The site on nucleoid-associated protein HKO67_14205, from Bacteroidota, poses a problem of mixed chemistry. Flexible methionines and other greasy side chains lie across helices and loops, among glutamines, charged residues and exposed backbone. A binder has to cover the nonpolar surface without stranding the polar groups.

Target sequence: MFGDLMGMMGKIQETQKKVEETKERLNSVLIDEASSDGLLKVTITANRKIKDVVIAEELLNDKDQLQDYLVMVLNNAIERATKTHETELAAVAKDGMPDIPGLDGFK

The starting design is a 70-residue minibinder: SINYSLSELRRMKKQAKADKKAAQKRLKAALKENGNNPKSAGARIQQSKIDLYTMILADIDEQIARKEAQ

The two are predicted to dock like this:
Amino acid sequence: MFGDLMGMMGKIQETQKKVEETKERLNSVLIDEASSDGLLKVTITANRKIKDVVIAEELLNDKDQLQDYLVMVLNNAIERATKTHETELAAVAKDGMPDIPGLDGFK
Amino acid sequence: SINYSLSELRRMKKQAKADKKAAQKRLKAALKENGNNPKSAGARIQQSKIDLYTMILADIDEQIARKEAQ
């Protein structure tokens, strides 16, 4: 029993390290989100860090329109980044996590 | 089975309790980062560690009880 529990803890710790390593790699995964007309473009990492915002000259003429574009495109970018983040980390965690007898765990 | 001394078991217990507490703290942080989603990879890993340390601590306590009964 004790030796099996320590072996399971070792697998969990290895998986946690792999998840953390994958999370570091996600700093380099870029997601480009844009308005449908291409007038506002945002680049965000899969860790939800905004790297760039590109605003077409046309949007600079109407403050309210620019604000509406920003809210929409930024929220969409955050949603896509979050989905990519969770998908990548969940896959690594699922592959590495042991079954723990008597507990529901990842099942 | 490995035969740990009482001194070793008590040290292992102290360490496992500290590690469980650290996992509880990391679970709280992971939930805060992910909008309180307990199904995120980070939260599920920390919950699994908490559950497993709980089982390890119970096993250590059993071993201590056996040695104290000698």

All structures and binding effects described here are computed estimates that experiments would have to confirm.

At the start, the binder's second helix supplies most of the interface. Its Leu52, Met55, Ile56, Asp59 and Ile60 cover the target's N-terminal stretch between Phe2 and Met9, while its Ile45, Gln46 and Lys49 gather around target Gln16. Every substitution is in the binder, and each variant is compared with the parent, the best design up to that point.

## Variant 1: p.Ile45Ala + p.Asp59Tyr

Upon p.Ile45Ala + p.Asp59Tyr, the complex is predicted to form far less readily. In the parent's second helix, Ile45 rests against target Gln16 and Val19, and Asp59 against target Phe2. Alanine removes most of one nonpolar side chain while tyrosine adds bulk further along. Either could be costly, but the variant cannot be placed reliably on the target, so its contacts are unknown.

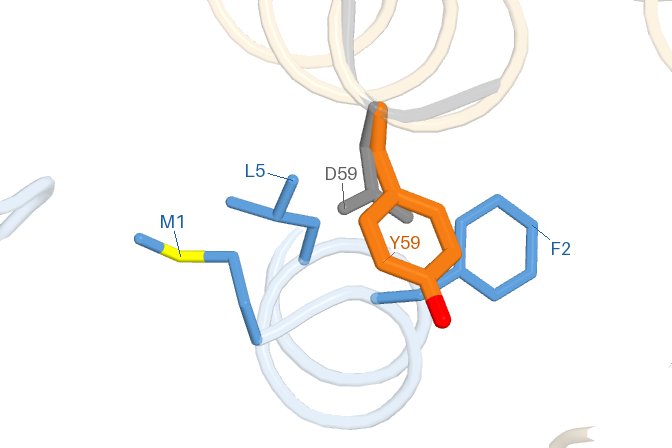
The p.Asp59Tyr substitution, laid onto the parent's pose, with the old side chain gray, the new one orange, and target Met1, Phe2 and Leu5 blue. The close-ups each come from a single predicted structure, whose polar contacts are dashed; some don't hold up in repeat predictions, and the text doesn't count them.

## Variant 2: p.Ser40Thr + p.Leu52Arg

Predicted affinity following p.Ser40Thr + p.Leu52Arg decreases sharply, and no dependable binding arrangement emerges. Binder Ser40 is a loop residue without a steady partner, whereas Leu52 lies among target Leu5, Met8 and Met9. A positive charge in that nonpolar patch is the likelier cause, although the substitutions are not separated.

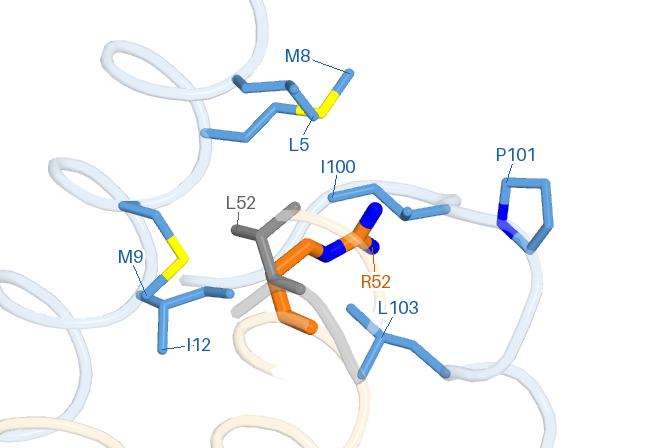
The p.Leu52Arg substitution near target Leu5, Met8, Met9 and Ile12.

## Variant 3: p.Arg44Leu + p.Asp59Pro

For p.Arg44Leu + p.Asp59Pro, the affinity prediction is a large decline from the parent. Arg44, in the binder's second helix, lies against target Phe106 and hydrogen-bonds to its backbone; leucine only grazes target Ala90 and Ala93. Binder Pro59 still meets target Phe2, but proline lacks the backbone hydrogen that a helix uses and may distort it. The bond from binder Gln46 to target Gln16 also disappears.

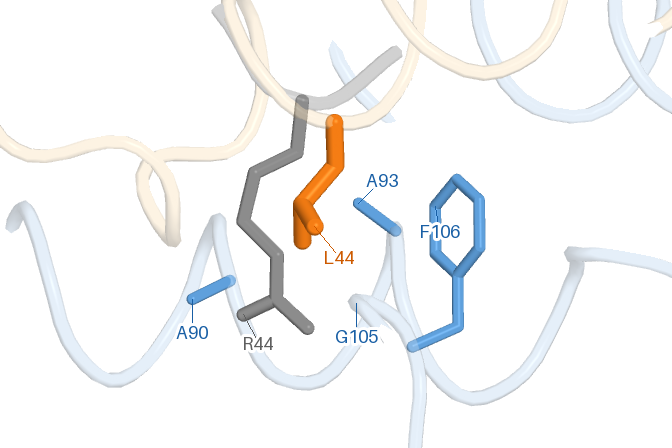
The p.Arg44Leu substitution with target Ala90, Ala93, Gly105 and Phe106.

## Variant 4: p.Ile56Val

The model estimates that p.Ile56Val diminishes binding. Binder Ile56 spans target Phe2, Leu5 and Met6. Valine keeps the branched shape and the first two partners but, one carbon shorter, no longer reaches Met6. That lost packing plausibly accounts for the decline.

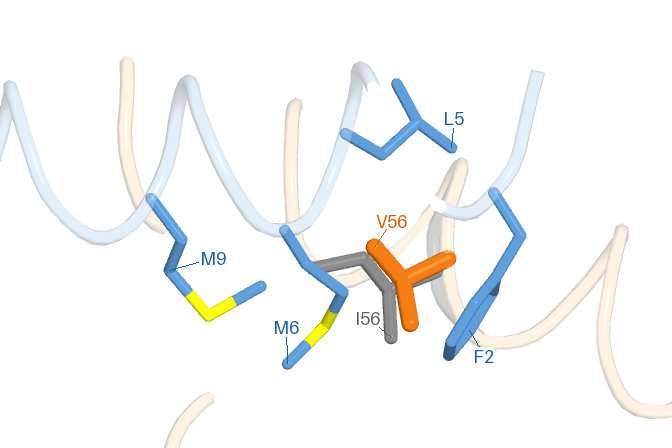
The p.Ile56Val substitution beside target Phe2, Leu5, Met6 and Met9.

## Variant 5: p.Ile56Tyr + p.Asp59Asn

In the p.Ile56Tyr + p.Asp59Asn variant, the binder's modelled hold on the target is much weaker. The two original residues sit a helical turn apart, and both touch target Phe2. Tyrosine's rigid ring may fit poorly where isoleucine did, while asparagine removes a charge. With no trustworthy structure for the complex, neither explanation can be checked.

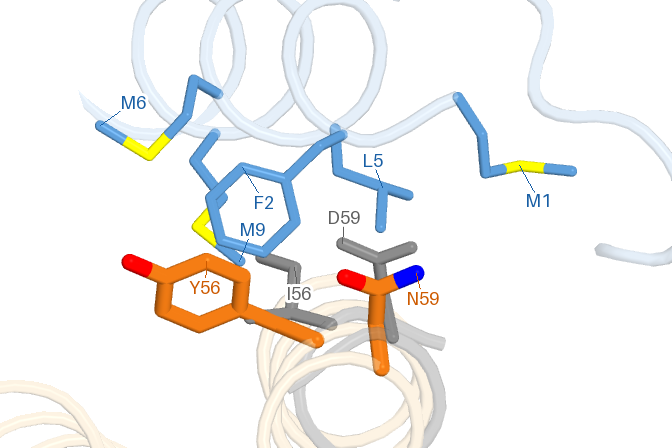
The p.Ile56Tyr + p.Asp59Asn pair with target Met1, Phe2, Leu5, Met6 and Met9.

## Variant 6: p.Leu52Tyr

After p.Leu52Tyr, the expected affinity is far lower. Tyrosine touches the same target residues as leucine, Leu5, Met8 and Met9, but the binder shifts. Its Tyr4 and Met12 leave target Phe2, and its Arg44 stops packing against target Phe106. New contacts with target Ile12 and Met8 appear not to compensate, suggesting that making room for the ring costs packing elsewhere.

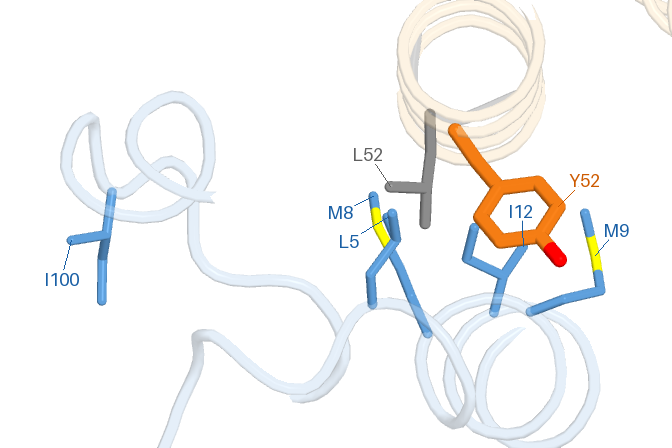
The p.Leu52Tyr substitution among target Leu5, Met8, Met9, Ile12 and Ile100.

## Variant 7: p.Arg44Trp + p.Leu52Tyr

With p.Arg44Trp + p.Leu52Tyr, the complex is computed to form less readily than the parent's. Binder Trp44 trades target Phe106 for Met97, and Tyr52 again keeps leucine's partners. Binder Tyr4 and Ile60 lose target Phe2, and binder Gln46 loses its bond to target Gln16. The decline is milder than with tyrosine alone, so tryptophan against methionine may recover part of the cost.

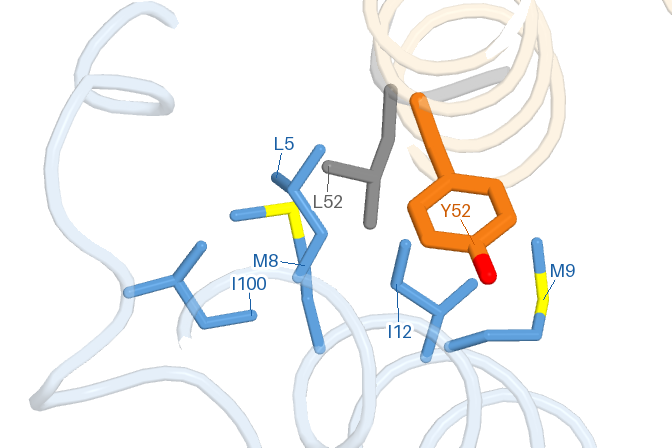
The p.Leu52Tyr substitution in the double variant, with target Leu5, Met8, Met9, Ile12 and Ile100.

## Variant 8: p.Asn34Tyr + p.Ile56Trp

Relative to the parent, modelled affinity following p.Asn34Tyr + p.Ile56Trp decreases. In the binder's first helix, Tyr34 gains packing and a hydrogen bond with target His85, where asparagine had no stable contact. Binder Trp56 keeps target Phe2 and Met6, but both it and binder Met55 lose target Leu5. As with valine, incomplete coverage of this nonpolar cluster may be the weakness.

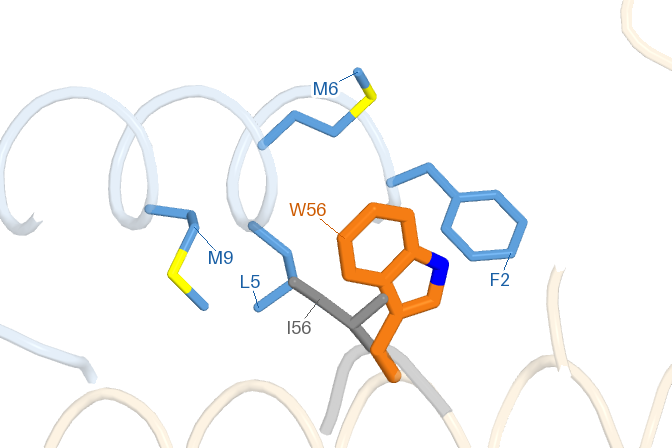
The p.Ile56Trp substitution facing target Phe2, Leu5, Met6 and Met9.

## Variant 9: p.Ile45Lys + p.Leu52Val

The computed result for p.Ile45Lys + p.Leu52Val is a steep decline in affinity. Lysine puts a charge where the parent meets target Gln16 and Val19, and valine shortens the side chain facing target Leu5, Met8 and Met9. Both could undermine packing, though the variant's placement is too uncertain to show how.

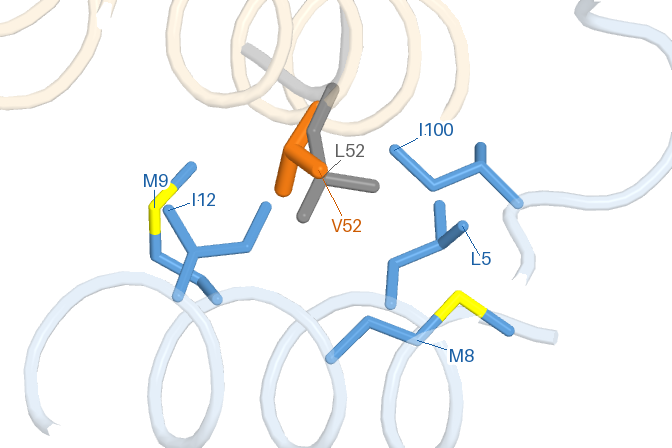
The p.Leu52Val substitution, laid onto the parent's pose, near target Leu5, Met8 and Met9.

## Variant 10: p.Arg26Ser

The model estimates that p.Arg26Ser leaves binding about the same. Arg26, in the binder's first helix, only brushes target Gln16, and serine makes no lasting contact. The long, charged side chain seems to contribute little in this arrangement. The starting design remains the parent.

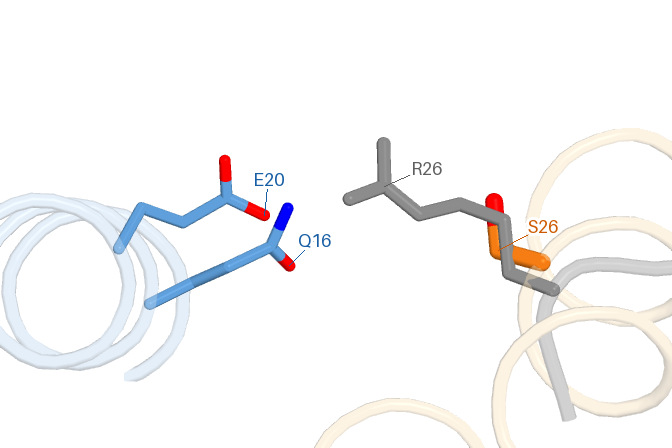
The p.Arg26Ser substitution opposite target Gln16 and Glu20.

## Variant 11: p.Leu52Gln

In the p.Leu52Gln variant, the binder's predicted hold is stronger. The binder repositions, and its residue 52 exchanges target Leu5, Met8 and Met9 for Ile12 and Ile100. Binder Tyr4, in a loop, now lies against target Leu5 and hydrogen-bonds to the backbone of target Leu5 and Met6. In return, binder Tyr4 and Met12 give up target Phe2, and binder Ile45 leaves target Gln16.

Glutamine is neutral, slender and flexible, able to pack along its length while presenting a polar tip. It may thereby permit an arrangement that the other residues tried here do not. This variant becomes the parent.

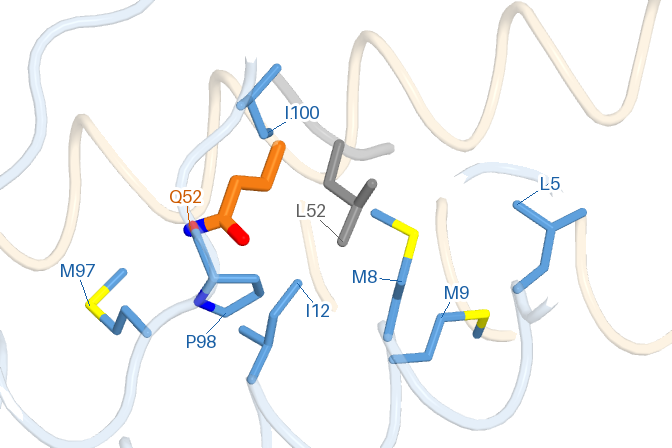
The p.Leu52Gln substitution with target Leu5, Met8, Met9, Ile12, Met97, Pro98 and Ile100.

## Variant 12: p.Asp19Arg + p.Asp51Tyr

After p.Asp19Arg + p.Asp51Tyr, computed affinity is much lower, and the binder finds no convincing position. In the new parent, first-helix Asp19 hydrogen-bonds to target Gln13, while second-helix Asp51 has no regular partner. Arginine replaces a short hydrogen-bond acceptor with a long donor, which could break that link. Removing two negative charges may also affect the binder's own fold.

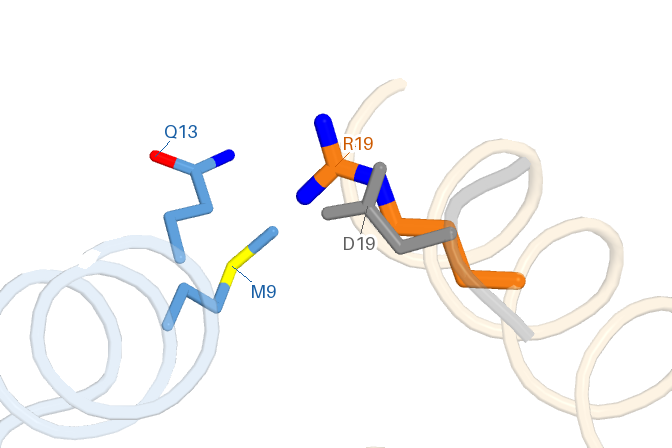
The p.Asp19Arg substitution beside target Met9 and Gln13.

## Variant 13: p.Arg44Pro + p.Gln63Thr

Upon p.Arg44Pro + p.Gln63Thr, the complex is expected to form far less readily. Binder Pro44 scarcely reaches target Phe106, which arginine lay against, and Thr63, further along the same helix, loses a faint contact with target Leu5. The salt bridge from binder Glu33 to target Lys23 and the bond from binder Ala41's backbone to target Glu86 both vanish, although binder Tyr4 gains a bond to target Asp4. Disturbance of the helix by proline is a reasonable but untested explanation.

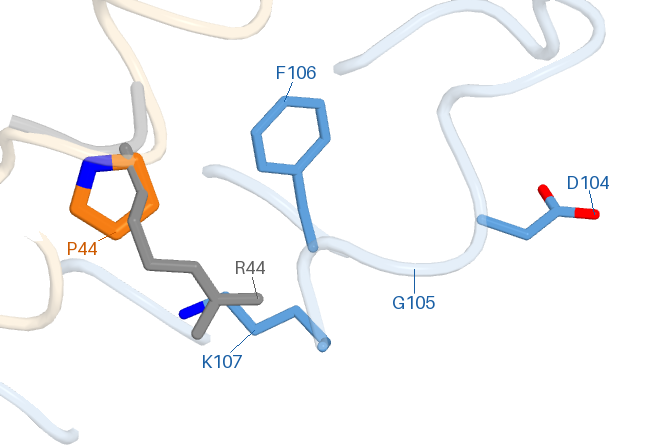
The p.Arg44Pro substitution next to target Asp104, Gly105, Phe106 and Lys107.

## Variant 14: p.Ala16Asn + p.Ala41Lys

Predicted affinity following p.Ala16Asn + p.Ala41Lys falls far below the parent's. Binder Ala16, in the first helix, touches target Met9, and binder Ala41, in the second, fits against target Glu86 and Leu89. Such close approaches probably leave little room for larger residues, even a lysine that might pair with glutamate. No reliable complex is available to show which substitution matters more.

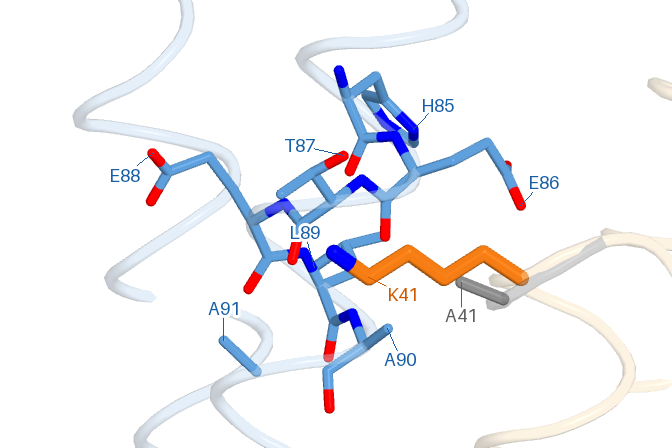
The p.Ala41Lys substitution, laid onto the parent's pose, with target His85 through Ala91.

## Variant 15: p.Ser40Lys + p.Ile45Tyr

For p.Ser40Lys + p.Ile45Tyr, estimated affinity shows no real departure from the parent. Binder Lys40 firms up serine's marginal contact with target Glu86. Binder Tyr45 keeps target Val19, Ala93 and Phe106, drops Leu89, and adds Thr15, Met97 and hydrogen bonding with Gln16. However, the salt bridge between binder Glu33 and target Lys23 is lost. That loss, or the cost of stripping water from polar groups, may cancel the gains. Neither substitution is kept.

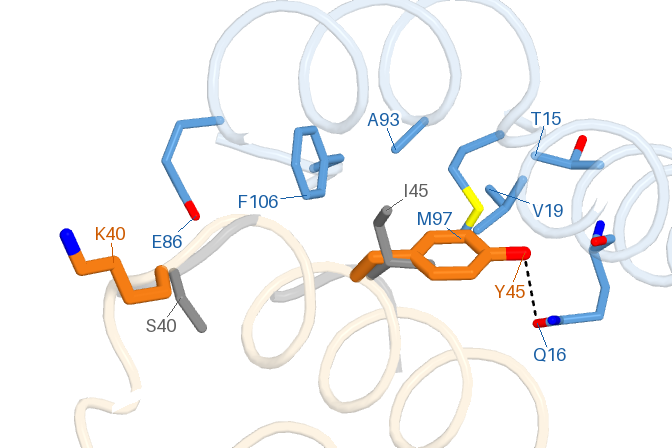
The p.Ser40Lys + p.Ile45Tyr pair with target Gln16, Val19, Glu86, Met97 and Phe106.

## Variant 16: p.Tyr53Trp + p.Met55Ala

The model estimates that p.Tyr53Trp + p.Met55Ala boosts binding. In the binder's second helix, Tyr53 meets only target Ile12, whereas the broader tryptophan covers Met9, Ile12 and Gln13. Binder Ala55 retains methionine's contact with target Phe2. Elsewhere, binder Arg44 gains a bond to the backbone of target Lys107, binder Lys49 moves its hydrogen bond from target Gln16 to the Ile12 backbone, and binder Arg26 loses a salt bridge with target Glu20.

Wider ring coverage and a compact, helix-favoring alanine could both help. The pair is carried forward together.

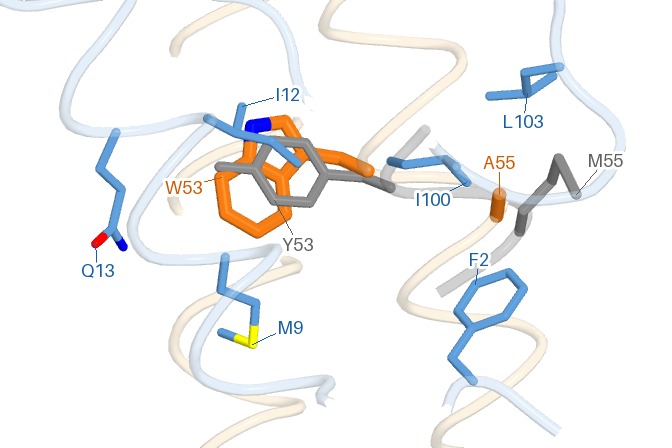
The p.Tyr53Trp + p.Met55Ala pair with target Phe2, Met9, Ile12 and Gln13.

## Variant 17: p.Arg26Phe + p.Ser48Thr

In the p.Arg26Phe + p.Ser48Thr variant, the computed hold on the target is stronger. Binder Phe26 lies against target Gln16, as arginine does in the parent. In the binder's second helix, Thr48 settles onto target Met97 and Phe106, which serine only skims, perhaps because the added methyl fills a gap. Binder Gln52 gains a bond to the backbone of target Pro98, and binder Lys49 again packs against target Ile12 and bonds to Gln16, while binder Ile56 loses target Phe2. Neither substitution can be credited alone, and both are kept.

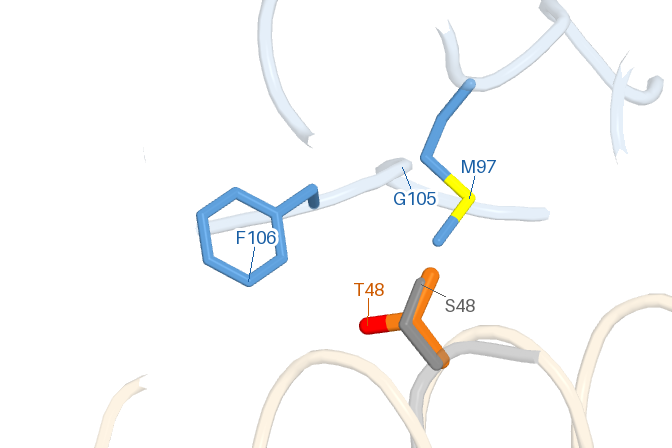
The p.Ser48Thr substitution beside target Met97, Gly105 and Phe106.

## The resulting design

The best design carries p.Arg26Phe + p.Ser48Thr + p.Leu52Gln + p.Tyr53Trp + p.Met55Ala. It is predicted to bind far better than the starting design, with a confidently modelled interface.

Final sequence: SINYSLSELRRMKKQAKADKKAAQKFLKAALKENGNNPKSAGARIQQTKIDQWTAILADIDEQIARKEAQ

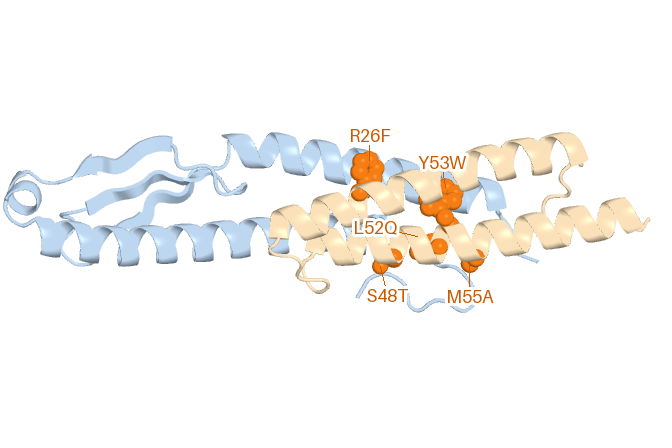
The whole final complex, with the target pale blue, the binder pale orange, and side chains that differ from the start as orange spheres.

## What the target asks of a binder

The predictions favor a helix that links the target's N-terminal helix to its C-terminal loop. At the center, they prefer a neutral, flexible glutamine at binder position 52, reaching target Ile12, Ile100 and the Pro98 backbone. This is the only gain over a parent traced to a single substitution. Binder Ile56 supplies aliphatic packing around target Leu5, and binder Ile45 does so around target Val19 and Phe106, where tyrosine is also tolerated alongside binder Lys40. A broad aromatic at binder position 53 with alanine at 55, and threonine at 48 with phenylalanine at 26, are supported as pairs.

Around this core, the favored design keeps polar links from binder Tyr4 and Arg44 to the target backbone, from binder Asp19 to target Gln13, from binder Gln46 and Lys49 to target Gln16, and from binder Glu33 to target Lys23.

On the starting binder, the predictions disfavor tyrosine at 52 and valine at 56. Paired substitutions also argue, less directly, against proline in the second helix, positive charge at 45 or 52, aromatics at 56, charge reversal at 19, and enlarging Ala16 or Ala41. Added contacts alone do not ensure higher predicted affinity, so each substitution is best judged by what the whole interface keeps and loses.